Q: What is the target, and where does the binder sit?

A: It is a MarR-type helix-turn-helix domain protein from Actinomycetes. The site spans helices and loops, mixing nonpolar and charged side chains. Every structure and outcome here is predicted, and none is measured.

Q: The target sequence is: MATSRDLPQDRLAIGQLLVRLLREFRDDLAAPRTAAGYGDIREPHFQIFGNIRMGGVRLTELAERAQLSLAATSGLVNDLAAMGYVTRRPDPVDGRAKLIELTERGRGLMAVAGDRVADMERRWSELVGRKDFAQMTLTMQRLLDELNPKDSRG

The starting 87-residue minibinder is: DAAAEEKAAELEDELRQLYSQLEKEIEAAKEKGASKEEVRRIFSFFRFLFFMIVQSFGVNNKKSSDIANYYRRRFRDAREEYFREQQ

Structure prediction before any mutation:
């Protein structure tokens, strides 16, 4: 039996690197939410929350933006409403539709997210050096392009 | 190409409205003597909305890119000017 097929011994294999880095990314994005009192939000709630606009959004539009079924989106909105991040009101144009609006608590969560998004890549680049981080992300982008090539000849 | 032009126009309209709403909220905050922290949170909230709007449209041509860059600078400059005045 040849042993030349062994996985790397002095680093994580690529799959484990990806899994752990995704967890670190999610934890980094979530960390200020917990400290600011928004720890009840979980990833699925946050994903639909980011698609709510000023003036409200219809449930059907929210489902479309989030790429979820209407039923799944409605359930997550129920949770957000119970947690106090959104409210529902009848759409004045079409009373059968509901508009989903941010509460003051919802605006606070978005403000925390805005601070974190603006600063995340800078903070991570400082951990390994800006040059190394830039090279890493460019190489990751190139790998994604090669794994999903577009045949633009036709 | 007509579809790309229409999306760019929609992006511009949505960002223009967002910026207009930021201006109204900052003016109201000034009038009521809002704290620096409250105004900072207003800018952070609008930054998140700006990011989400641009992400949802997908910047896929020069016109859309120019529009997004223009408003990114407008939001940044508005924030810098406000806090410069508050020294």

What happens with binder substitutions F51W and I53V?

A: F51 touches target V117, and I53 touches target R53. The mutant is expected to make little difference, so the start remains the current lead. W51 keeps its contact, while the shorter V53 has no steady partner.

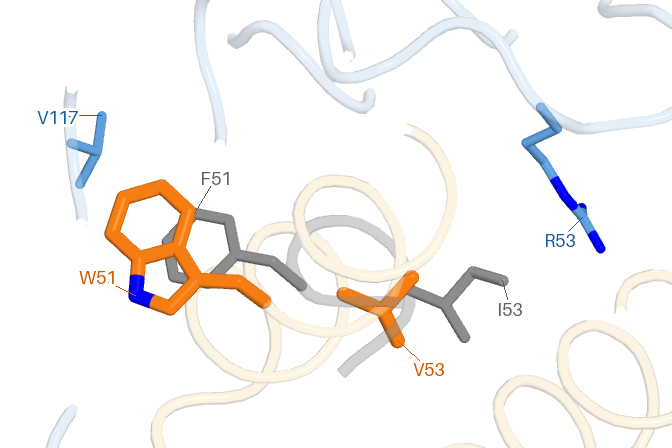
F51W and I53V are shown by target R53 and V117, with old side chains gray, new ones orange and target residues blue. These views use one predicted model apiece and draw its polar contacts as dashes; the text counts only contacts that most of the models share.

Q: And F48M with S65N?

A: F48 lies against target F46, G50, M110, A113 and G114; S65 has no steady partner. The pair is expected to help and becomes the current lead. M48 trades target G50 for V117, while N65 stays unengaged. Binder E14 gains a salt bridge to target R65, and binder F51 reaches target F25. Flexible methionine may fit better, though its effect is not isolated.

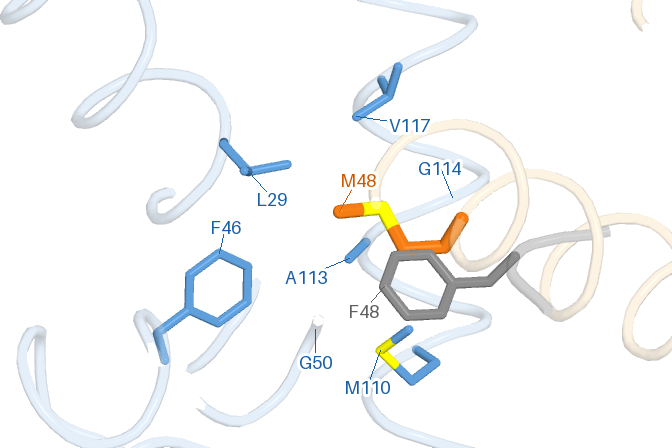
F48M is shown among target F46, M110, A113, G114 and V117.

Q: What about S44G with L49K?

A: S44 touches target A111 and hydrogen-bonds to D115; L49 touches target M54 and M110. By the model, this mutant is far less likely to bind. K49 hydrogen-bonds to the backbone of target I52, but G44 only grazes the target. Glycine loses serine's hydrogen bond and may loosen the helix.

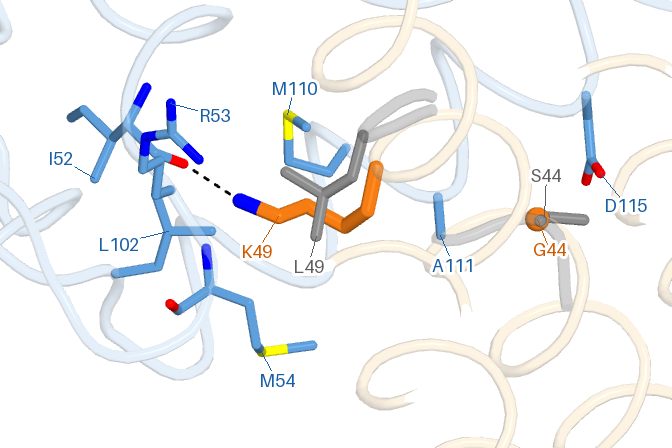
L49K and S44G are shown by target I52, M54, M110, A111 and D115.

Q: R47I with K62R?

A: R47 rests on target A118, and K62 brushes target D151 and S152. The pair is expected to hurt. R62 settles against target D151, S152 and R153, but I47 only skims target G114, and binder F51 leaves target F25. Those losses may outweigh the gain.

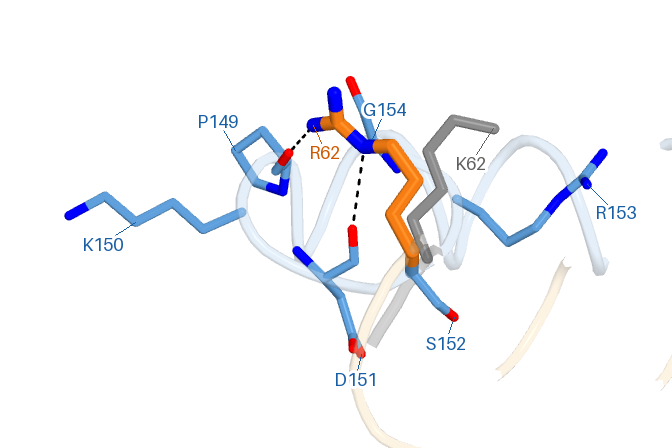
K62R is shown by target D151, S152 and R153, with the old binder overlaid on the new pose.

Q: How about L49K with K62R?

A: Again, L49 touches target M54 and M110, and K62 brushes target D151 and S152. This mutant is more likely to bind, by the model, and becomes the current lead. K49 keeps target M110 and hydrogen-bonds to the backbones of target F49 and I52; R62 touches target K150. Lysine plausibly offers both a nonpolar stem and a tip suited to backbone carbonyls. This suggests that S44G and R47I drive the earlier setbacks.

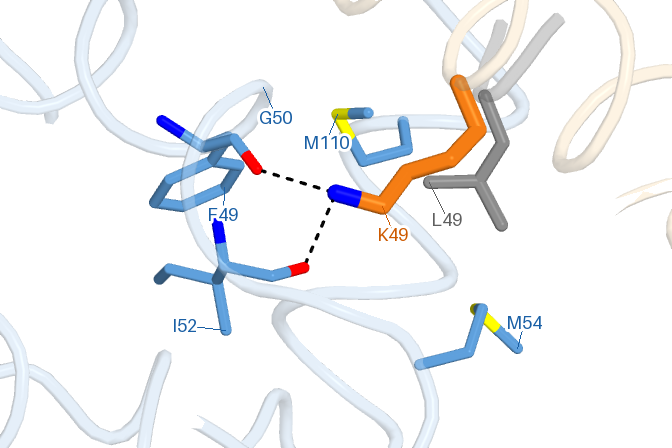
L49K is shown by target F49, I52, M54 and M110.

Q: E25R with F51Y?

A: E25 forms a salt bridge with target R107, and F51 touches target F25. The substitutions are expected to hurt badly. R25 puts a positive charge beside target R107, probably repelling it, and Y51 only grazes target V117. Either change could contribute.

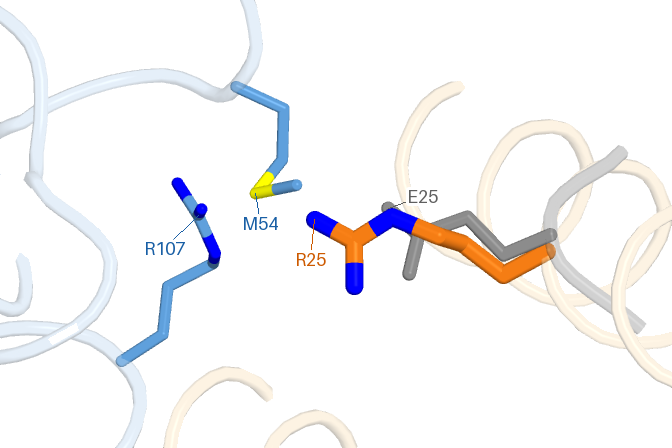
E25R is shown by target M54 and R107.

Q: What do R40K and F51M do?

A: R40 forms a salt bridge with target D115, and F51 touches target F25. Predicted binding is about unchanged, so the current lead stays. Target D115 loses that bridge and its hydrogen bond to binder S44, while M51 touches target V117. The contacts don't explain why the losses cost so little.

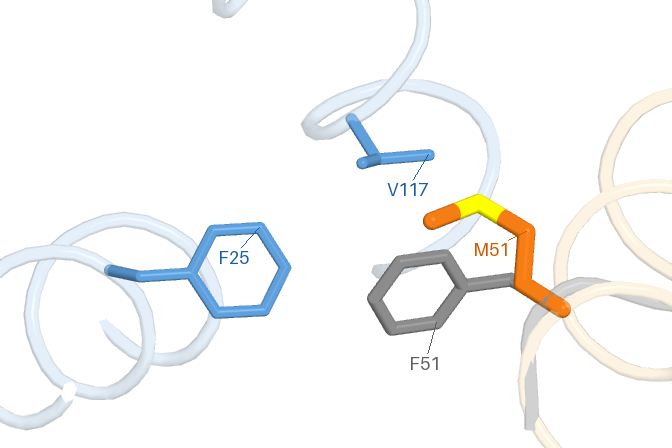
F51M is shown by target F25 and V117.

Q: And F46W with Q55E?

A: Binder F46 touches target M54, and Q55 hydrogen-bonds to target Q47. The model finds this mutant about as likely to bind, and it is not kept. W46 still meets target M54, while E55 loses the hydrogen bond, which may be dispensable.

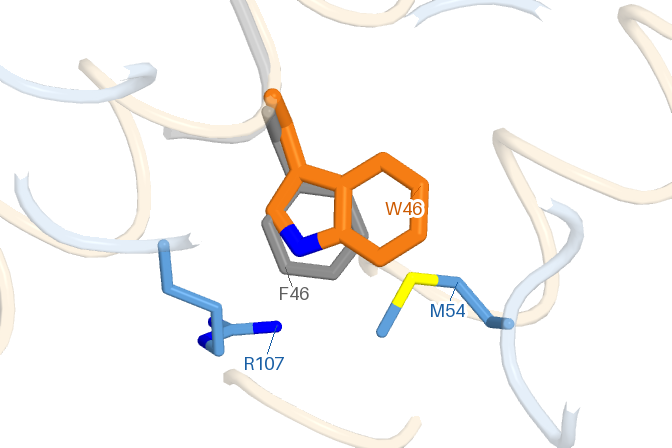
F46W is shown by target M54 and R107.

Q: E14D with Q21Y?

A: E14 pairs with target R65, and Q21 touches target M54. These are expected to help, and the mutant becomes the current lead. D14 forms salt bridges with target R53 and R65, Y21 lies against target M54, and binder Q17 gains a hydrogen bond to that methionine's backbone. Better charge placement, aromatic packing or both may account for it.

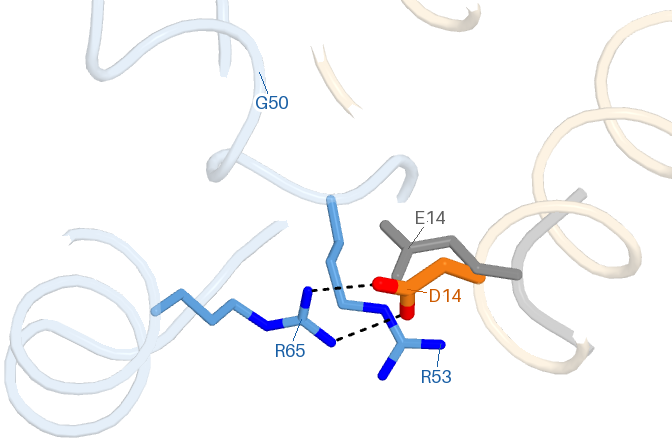
E14D is shown by target R53 and R65.

Q: What about Y21L with F45Q?

A: Y21 touches target M54, and F45 nestles among target M54, L102, R107 and M110. By the model, binding is far less likely. No reliable pose emerges, so the new contacts are unknown. Polar glutamine probably suits that patch poorly, though losing the tyrosine may also matter.

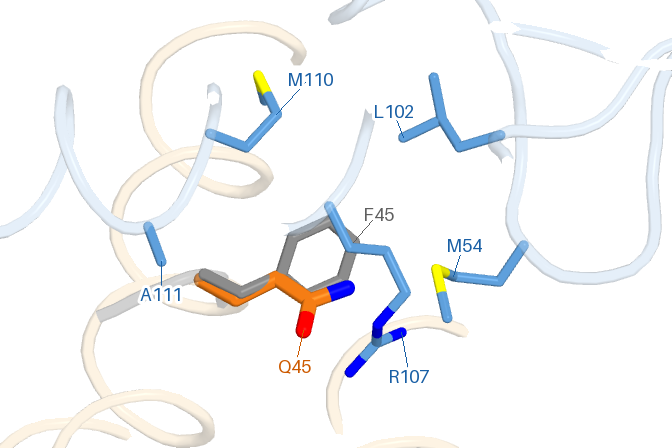
F45Q is overlaid on the earlier design's pose, by target M54, L102, R107 and M110.

Q: K49R with D66N?

A: K49 bonds to the backbones of target F49 and I52 and touches M110; D66 has no steady partner. The pair is expected to hurt. R49 keeps only the bond to target I52, and N66 stays unengaged. Arginine's broader tip may fit less well despite its matching charge.

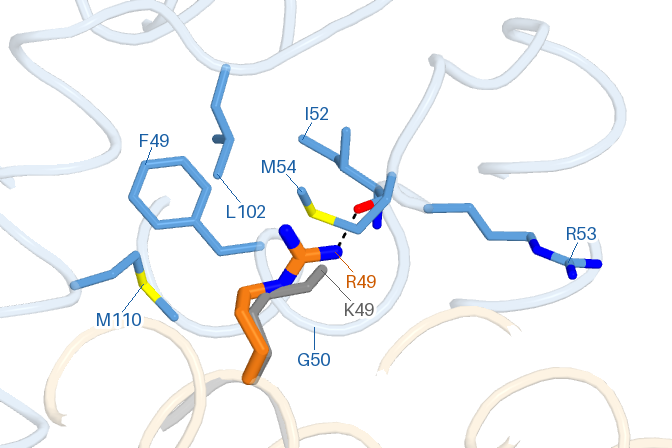
K49R is shown by target F49, I52 and M110.

Q: F51L with R62I?

A: F51 touches target F25 and V117. R62 lies along target S152 and R153, hydrogen-bonding to the serine's backbone. This mutant is expected to hurt greatly. Neither new side chain holds a steady contact, perhaps because both lack reach and isoleucine's cannot hydrogen-bond.

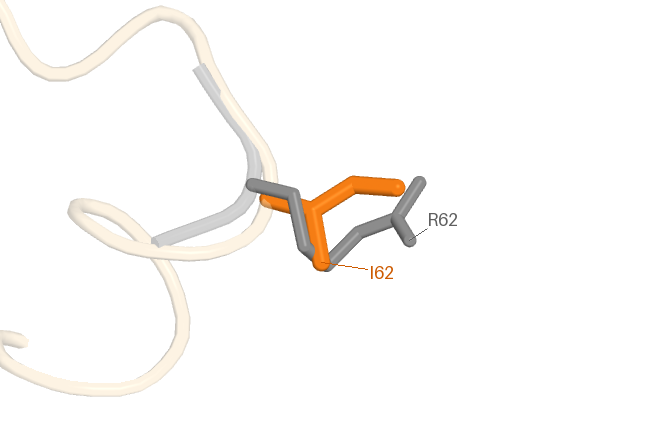
R62I is shown with the old binder overlaid on the new pose and no target residue near enough to draw.

Q: And K49I with S56H?

A: K49 holds the backbones of target F49 and I52, while S56 brushes target N51. The model makes this mutant far less likely to bind and cannot place it confidently. Isoleucine cannot supply lysine's hydrogen bonds, and the larger histidine might crowd the interface.

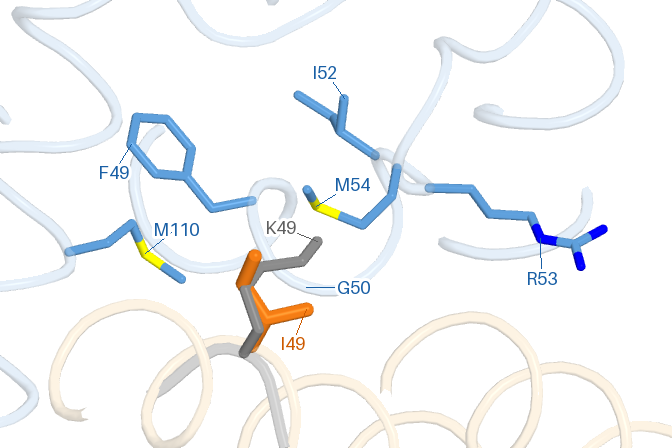
K49I is overlaid on the earlier design's pose, by target F49, I52 and M110.

Q: K49L with R62K?

A: K49 bonds to target F49 and I52, and R62 to target S152. Restoring the starting residues is expected to hurt severely, and the pose is uncertain. Lost backbone hydrogen bonds are a plausible cause, though the contacts don't explain why earlier designs tolerate these residues.

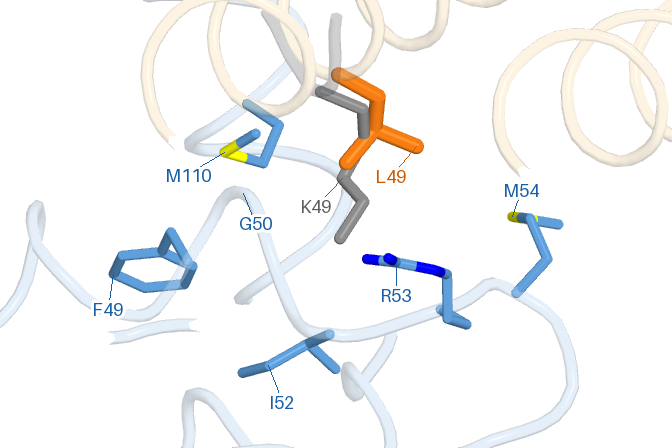
K49L is shown by target F49, I52, M54 and M110.

Q: What about Y21F with E25D?

A: Y21 touches target M54, and E25 pairs with target R107. This mutant is less likely to bind, by the model. Both contacts persist, but binder M48 loses target L29, and binder R62 no longer rests against target S152. A small shift in seating may be responsible.

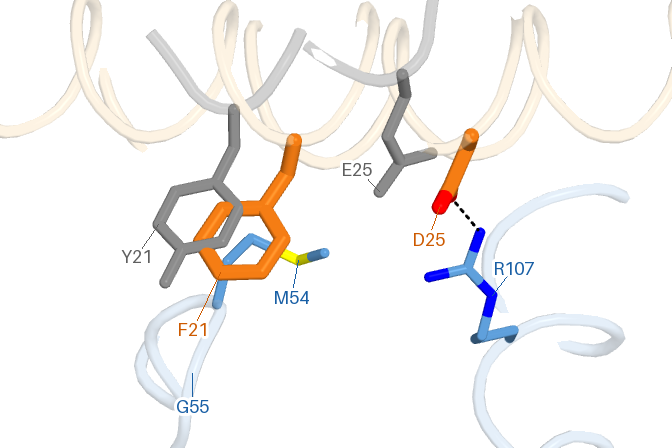
Y21F and E25D are shown by target M54, G55 and R107.

Q: Which design is best overall?

A: The one carrying E14D, Q21Y, F48M, L49K, K62R and S65N. By the model, it has a confident interface and is far more likely to bind than the start. Its sequence is: DAAAEEKAAELEDDLRQLYSYLEKEIEAAKEKGASKEEVRRIFSFFRMKFFMIVQSFGVNNRKSNDIANYYRRRFRDAREEYFREQQ

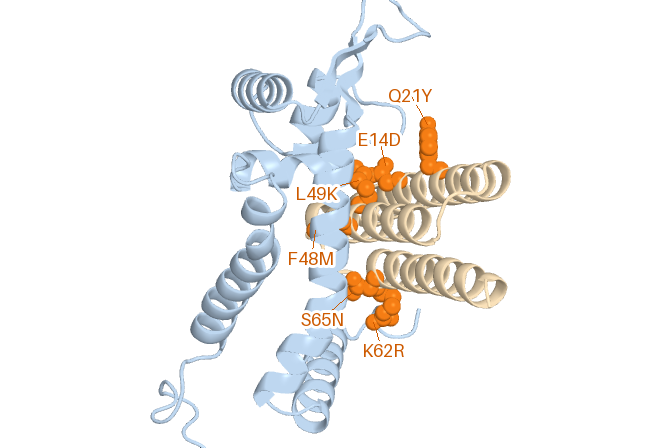
The final complex shows the target in pale blue and the binder in pale orange, with side chains that differ from the start as orange spheres.

Q: What does this target want from a binder?

A: Substitutions come in pairs, so individual roles are inferred. The predictions favor a nonpolar center, with binder F45 and flexible M48 around target M110, and binder Y21 against target M54. They favor lysine at binder position 49 and arginine at 62 for hydrogen bonds to the target backbone. Acidic binder side chains suit the target's arginines: D14 faces R53 and R65, and E25 faces R107. Binder position 51 appears to accept phenylalanine, tryptophan or methionine.

The predictions disfavor mutants with a positive charge at binder position 25, glycine at 44, glutamine at 45, isoleucine at 47 or 62, leucine or tyrosine at 51, or a replacement for K49. Even conservative pairs, such as Y21F with E25D, can be expected to hurt.